# Substitutions in a minibinder against isopentenyl-diphosphate Delta-isomerase

The target was a bilaterian isopentenyl-diphosphate Delta-isomerase, an enzyme of isoprenoid biosynthesis.

Target sequence, possibly only part of the protein: MMPEINTHHLDEPQVQLLAEMCILIDENDNKIGAETKNCHLNENIEKGLLHRTSSVFFNTENKLLLQQRSDAKITFPGCFTNTCCSHPLSNPGELGEDDALGVRQAAQRQLKAELGIPLKEVPPEELNYLTRIHYKAQKNVTLNPDSNEIKSYCYVSKE

Starting minibinder, 65 residues: RKIEILSFPTNSEPNILSLMNQEKKFTVIDKDYPKDFKLEFEFDGYTYYIIKKDGKVSFKKEKIQ

Here is the predicted structure of the unmutated complex.
Amino acid sequence: MMPEINTHHLDEPQVQLLAEMCILIDENDNKIGAETKNCHLNENIEKGLLHRTSSVFFNTENKLLLQQRSDAKITFPGCFTNTCCSHPLSNPGELGEDDALGVRQAAQRQLKAELGIPLKEVPPEELNYLTRIHYKAQKNVTLNPDSNEIKSYCYVSKE
Amino acid sequence: RKIEILSFPTNSEPNILSLMNQEKKFTVIDKDYPKDFKLEFEFDGYTYYIIKKDGKVSFKKEKIQ
Repeated sequence: MMPEINTHHLDEPQVQLLAEMCILIDENDNKIGAETKNCHLNENIEKGLLHRTSSVFFNTENKLLLQQRSDAKITFPGCFTNTCCSHPLSNPGELGEDDALGVRQAAQRQLKAELGIPLKEVPPEELNYLTRIHYKAQKNVTLNPDSNEIKSYCYVSKE
Repeated sequence: RKIEILSFPTNSEPNILSLMNQEKKFTVIDKDYPKDFKLEFEFDGYTYYIIKKDGKVSFKKEKIQ
């Protein structure tokens, strides 16, 4: 049944839900499913669920644009971070893996959404995909957003 | 004028500044992108470096004089 039917037979709410879901991956960045956008707020490490994420850096010759997150954000409110972070979505435009096309398209989308940069000014071919990084967390330490070290990095000048 | 992307498999939103300051170890998992690179930026009195050379990714933080 489902293997022979494309998305044309799904009703509109089901198509919309899939289009807004993050891409679930294993440790080697292989797609294994999709999950709601709240997946990054899930603190249940026993599930071991990972999703595809990217950090975007807009760099002039000697300066990097940093974003200060809104105080209304659920995660890391008021903190300075990368130019933006993007979560490729489980939709046809952002599922492409050849030459990291999906990741680059998601970055383009997020640059417009968060910084107002028109899509045509940051075409995907100008987004340089550097690498995929898997980090190994220091043992049993769970990062708490309230740590003093994290807060000290939130005071970078915006100008 | 350079727009560069680092991708992470993660269960949370990454903050690269936090990761670099917690001495976390990183492993490059995608050999399809063998190009060496150096990304550097200044933040809060430090110069940060993310460097890929000879298949290894390293992270450095140096205090600005």

The site centred on two target segments, His51 to Asn59 and Asn128 to Tyr135. The binder's first strand formed backbone hydrogen bonds with both, while its second strand lay against target Phe57, Leu64, Leu66 and Val156. All structures and binding outcomes were computed, not measured. Each variant was built on the best design so far, called the baseline.

## S12I+I29T

The S12I+I29T variant was predicted to perform better than the starting design and became the baseline. Binder Ser12, in a loop, had only grazed target His40, whereas isoleucine reached Ile45, Thr75, Phe76, Tyr135 and Ala137. In another loop, binder Thr29 kept the backbone pairing with target Arg132 and added hydrogen bonds from its hydroxyl to Arg132 and His134. Either the nonpolar burial or the polar bonds could have helped.

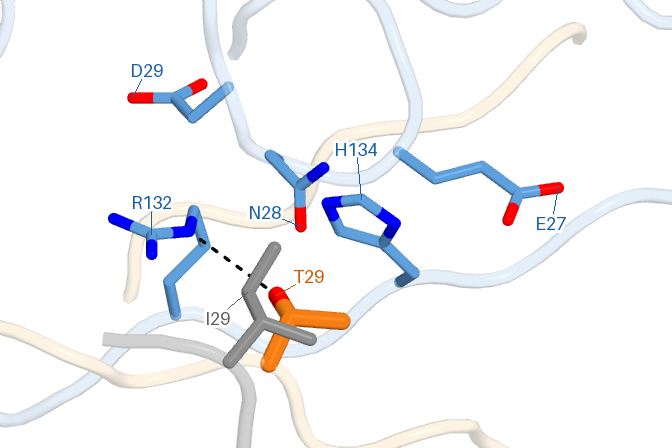
I29T, with the old side chain gray, the new one orange and target residues, including Asn28, Arg132 and His134, blue. Here and below, any dashes link polar atoms that lie close in one sampled model; the text follows the consensus of the predictions, so the two can differ.

## F8L

The sequence containing F8L bound with essentially unchanged predicted tightness, so the baseline stayed. In the first strand, leucine kept the backbone hydrogen bond to target Thr53 and the contact with Ile133, but no longer reached Tyr135. A smaller hydrophobic side chain apparently sufficed.

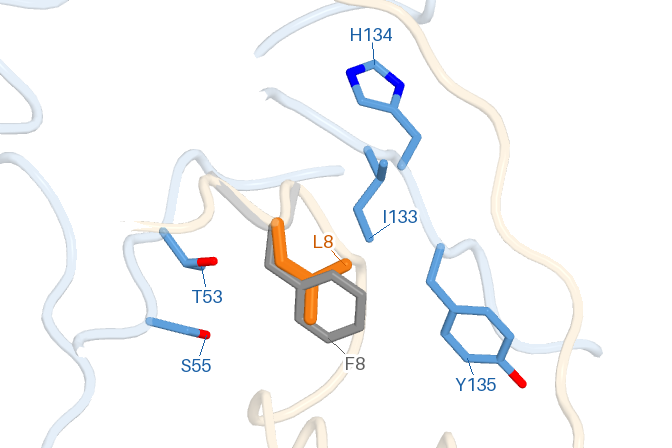
F8L beside target Thr53, Ile133 and Tyr135.

## P9V+L39I

Prediction placed P9V+L39I far above the baseline, and both substitutions were carried forward. Binder Pro9 had paired with the backbone of target Tyr135. Valine paired with Ile133 as well and added contact with target Asp29. Proline lacks an amide hydrogen, so replacing it plausibly completed the strand pairing. Binder Ile39, in the second strand, touched target Phe57 and Leu130 just as leucine had, although neither substitution was tested alone.

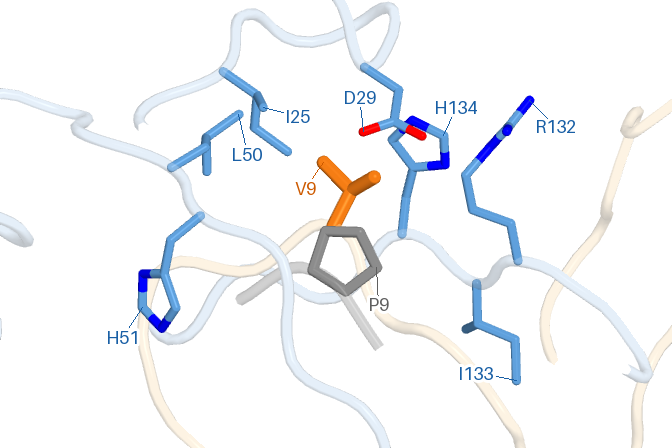
P9V among target Ile25, Asp29, Arg132, Ile133 and His134.

## R1S+K52Y

The R1S+K52Y variant performed worse than the baseline in the model and was dropped. Binder Arg1 had rested against target Phe58 and hydrogen-bonded to the Glu121 backbone, while serine hardly reached the surface. In the third strand, Tyr52 replaced lysine's hydrogen bond to target Thr131 with no lasting contact. Losing either long, flexible donor may have mattered.

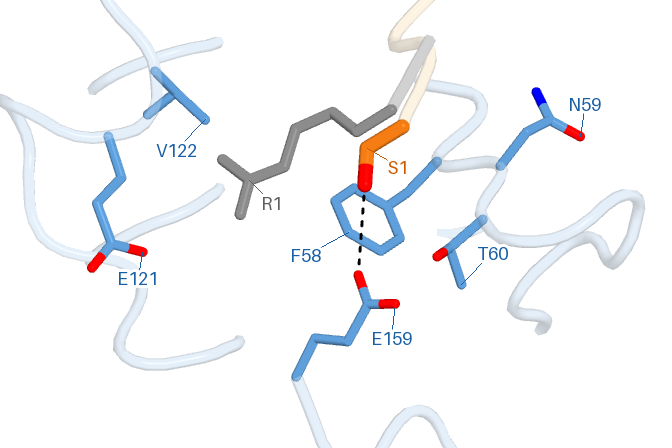
R1S near target Phe58, Asn59, Thr60 and Glu121.

## F8W

With F8W, the binder was predicted to hold the target about as tightly as before, and Phe8 was retained. Tryptophan preserved the contacts with target Thr53 and Ile133, reached Ser54 and Tyr135, and hydrogen-bonded to Ser55. Binder Thr10 and Pro14, however, lost contact with target Tyr135, which may have offset those gains.

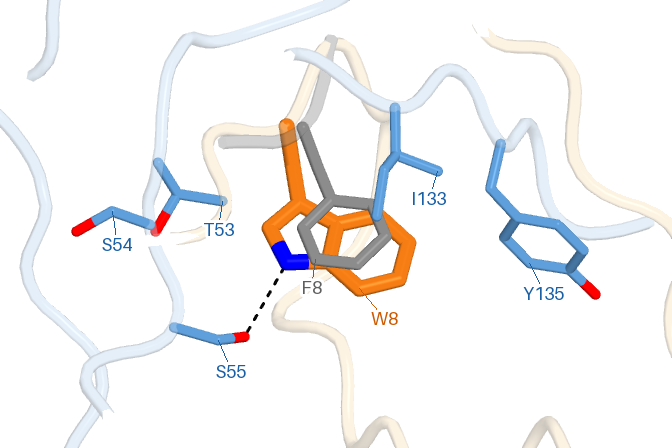
F8W with target Thr53, Ser54, Ser55, Ile133 and Tyr135.

## E4Y+N15P

The calculation ranked E4Y+N15P below the baseline, and neither was kept. First-strand Tyr4 maintained glutamate's contacts with target Phe57 and Leu130 and added Asn128. Loop residue Pro15 touched target Phe76, as asparagine had. The contacts did not explain the decline, though proline might have strained the loop leading into the helix.

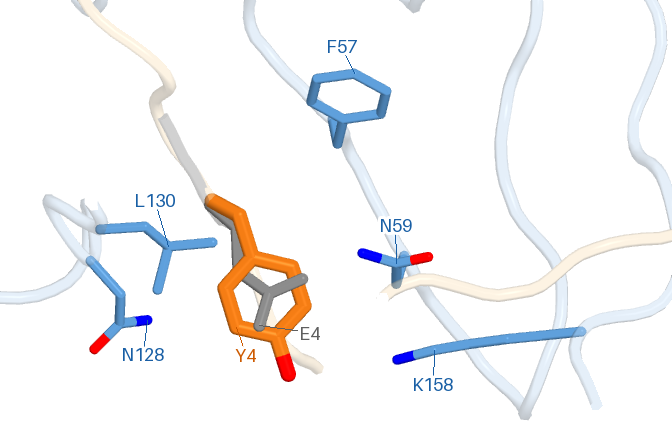
E4Y beside target Phe57, Asn128 and Leu130.

## E40D+F41Y

The E40D+F41Y variant was predicted to perform on par with the baseline and was not adopted. In the second strand, position 40 only skimmed the target with either acid. Binder Tyr41 kept the ring contacts with target Leu64 and Leu66 but lost Val156, suggesting that this nonpolar patch tolerated a hydroxyl while the ring remained.

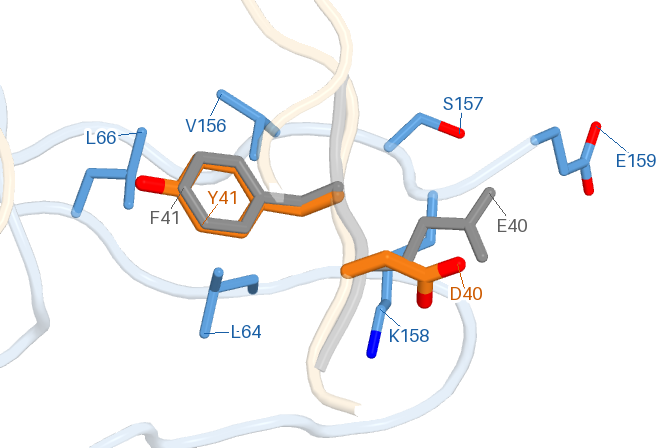
E40D+F41Y near target Leu64, Leu66, Val156 and Lys158.

## V28P

The sequence containing V28P was predicted to bind more tightly and became the baseline. This loop residue traded contact with target Ile133 for Thr131. Binder Leu6 also gained target Thr131 while losing Phe57, and binder Ser7 gained target Arg132. Proline restricts backbone motion, so it may have held the loop in a shape suited to this segment.

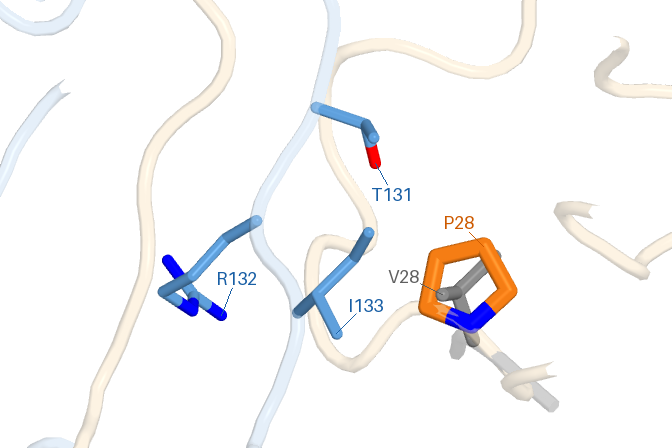
V28P against target Thr131, Arg132 and Ile133.

## F8W with Pro28 present

On the updated baseline, F8W again came out level in the prediction and was left out. The indole once more added target Ser54 and Tyr135 and a hydrogen bond to Ser55, while binder Thr10 lost target Thr53 and binder Phe59 lost target Ile133. Together with F8L, this suggested that hydrophobic side chains of quite different sizes served equally at position 8.

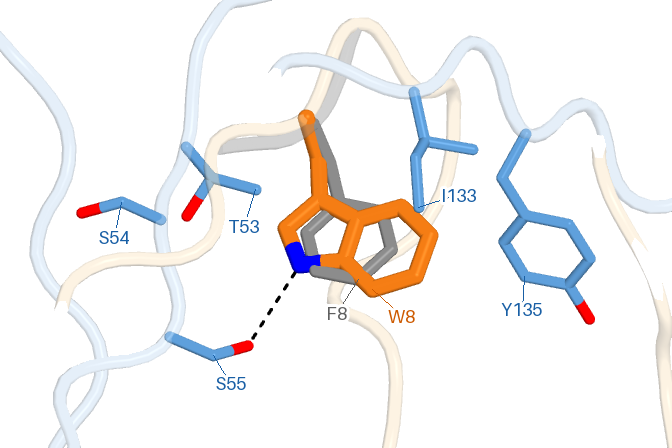
F8W among target Thr53, Ser54, Ser55, Ile133 and Tyr135.

## F37V+F41Q

The F37V+F41Q variant fared worse than the baseline in the model and was set aside. Binder Val37 still touched target Leu130 but no longer reached Thr131. Binder Gln41 made no stable contact where phenylalanine had covered target Leu64, Leu66 and Val156. A polar amide probably suited that patch less than either ring tried there, though both second-strand substitutions removed packing.

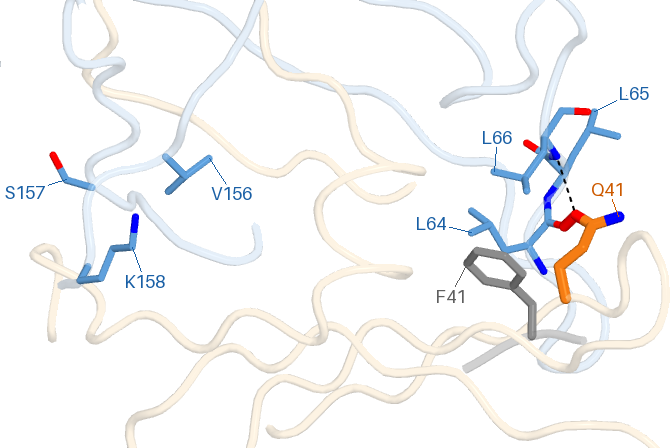
F41Q beside target Leu64, Leu66 and Val156.

## F43I

F43I loosened the predicted binding, so Phe43 stayed. This second-strand ring had spanned target Leu66, Phe80, Cys154 and Val156, of which isoleucine reached only Leu66. Because the substitution was made alone, it suggested that hydrophobicity was insufficient here without the ring's breadth and reach.

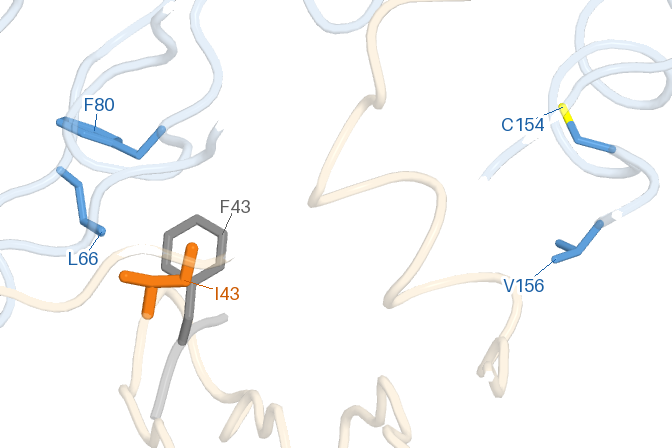
F43I with target Leu66, Phe80, Cys154 and Val156.

## V9N+E42N

Prediction put V9N+E42N level with the baseline, which was unchanged. Binder Asn9 gave up valine's contacts with target Leu50 and His134, hydrogen-bonded to target Asp29, and kept both backbone bonds to Ile133 and Tyr135. Second-strand Asn42 lost a backbone bond to target Ser157. Unless opposing effects cancelled, backbone pairing seemed more important at position 9 than a nonpolar side chain.

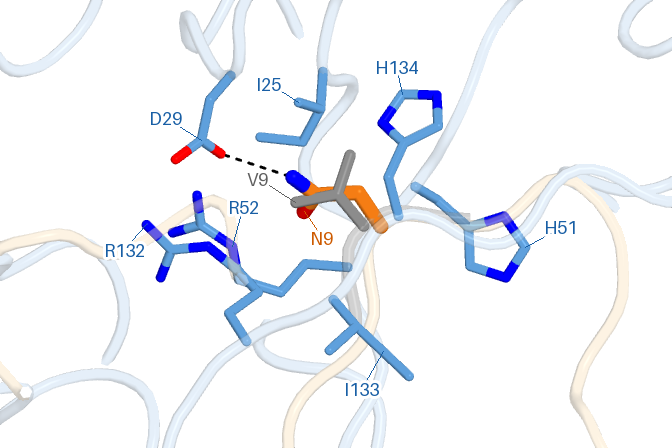
V9N near target Ile25, Asp29, Arg132 and Ile133.

## F26P

The F26P variant was predicted to perform far worse than the baseline and was discarded. Binder Phe26, in a loop, had lain across target Ile133 and Tyr135, whereas proline touched only Ile133. Binder Ser7 and Thr29 each also lost an interaction with target Arg132. Removing the ring and constraining the backbone may both have contributed, only two residues from where proline had helped.

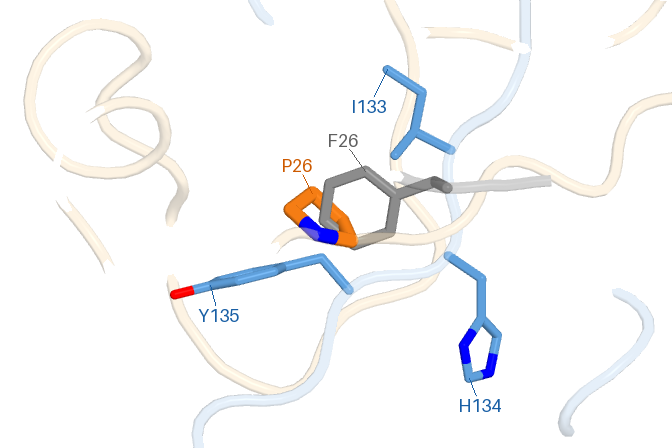
F26P beside target Ile133, His134 and Tyr135, with the old binder laid onto the new pose.

## L19Q+E42F

The sequence containing L19Q+E42F was expected to bind far more loosely and was not kept. In the baseline, helix residue Leu19 had touched target Tyr135, and binder Glu42 had paired with the backbone of target Ser157. The variant could not be placed reliably, so its contacts were unknown. Glutamine may have disturbed nonpolar packing around the helix, or the strand may not have accommodated phenylalanine.

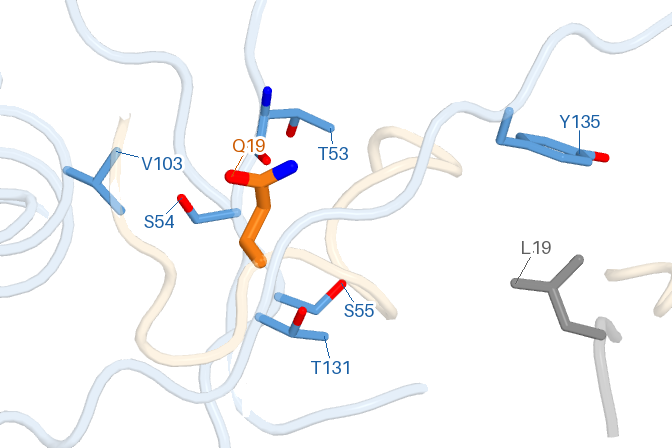
L19Q near target Thr53, Ser55 and Tyr135, with the variant laid onto the earlier design's pose.

## L6F+F59I

The calculation ranked L6F+F59I far below the baseline, and both were dropped. First-strand Phe6 retained leucine's contacts with target Ser55, Thr131 and Ile133 and added Phe57 and Leu130. Fourth-strand Ile59 lost the contact with target Ile133, and binder Lys2, Ser7 and Phe8 each lost an interaction. Crowding at position 6 or loss of the supporting ring at 59 could have been responsible.

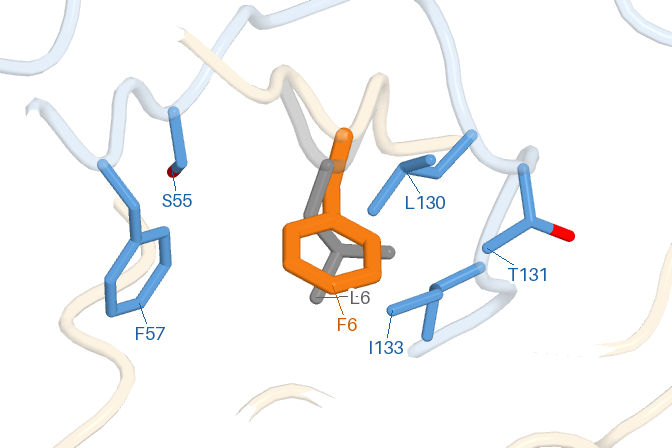
L6F among target Ser55, Phe57, Leu130, Thr131 and Ile133.

## K2N+I16N

The K2N+I16N variant performed far worse in the prediction, leaving the baseline in place. Binder Lys2 had bonded to target Asn59 through its backbone, while helix residue Ile16 had nestled against target Ser55, Phe57 and Asn82. No dependable arrangement emerged for the variant. Asparagine could in principle preserve the backbone bonds at position 2, making polarity at 16 the likelier, but unproven, cause.

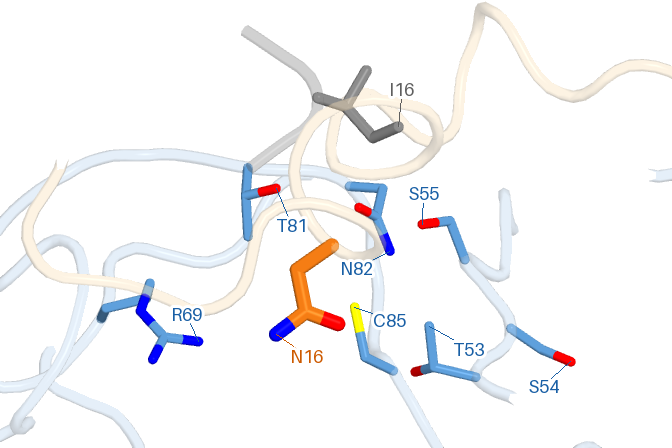
I16N near target Ser55, Thr81 and Asn82, with the variant laid onto the earlier design's pose.

## I12S+T29I

The sequence containing I12S+T29I had about the same predicted affinity, so the baseline stood. Binder Ser12 exchanged isoleucine's contacts with target Leu41 and Thr75 for a backbone hydrogen bond to His51. Binder Ile29 lost threonine's extra bonds to target Arg132 but kept the backbone pairing and touched target Asp29. Reversing the first pair of substitutions thus had no clear cost, suggesting that its benefit depended on the surrounding sequence.

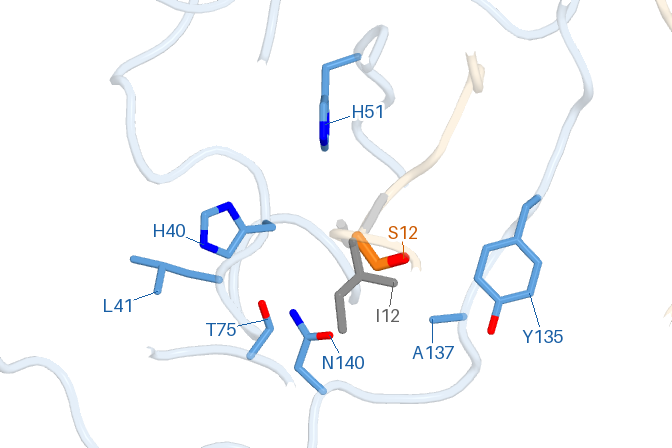
I12S beside target Leu41, His51 and Thr75.

## The final design

The best design carried P9V+S12I+V28P+I29T+L39I. It was predicted to bind far better than the start, with a confidently modelled interface.

Final sequence: RKIEILSFVTNIEPNILSLMNQEKKFTPTDKDYPKDFKIEFEFDGYTYYIIKKDGKVSFKKEKIQ

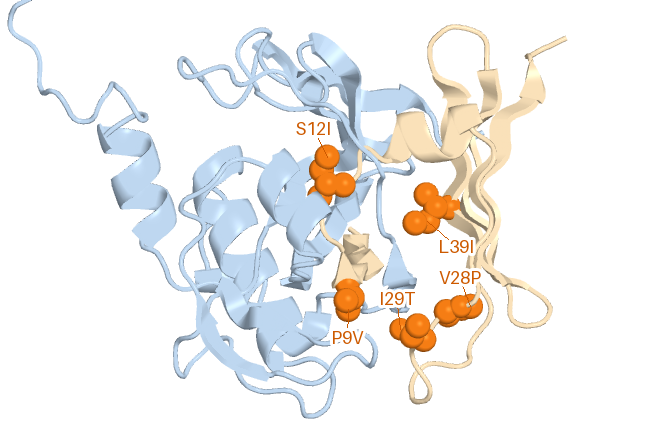
The final complex, with the target pale blue, the binder pale orange and side chains that differ from the start as orange spheres.

## What this target wanted from a binder

The predictions favored a first strand, binder residues 2 to 10, whose backbone paired with both target segments. Valine and asparagine each supported that pairing at position 9, where proline left it incomplete. Position 8 accepted leucine, phenylalanine or tryptophan, with no reward for extra bulk.

Around that strand, the clearest preferences were for binder Phe43 over the target's Leu66 and Phe80 patch, binder Phe26 against target Ile133 and Tyr135, and proline at binder position 28. Paired substitutions gave less certain support for aromatic rings at binder positions 37, 41 and 59, aliphatic side chains at 6, 16, 19 and 39, and retaining Arg1 and Lys52. Binder Ile12 and Thr29 appeared dispensable as a pair by the end.

The predictions argued against proline at binder position 26 and against shrinking Phe43. More tentatively, they favored avoiding polar amides at 16, 19 and 41, extra bulk at 6, and proline at 15.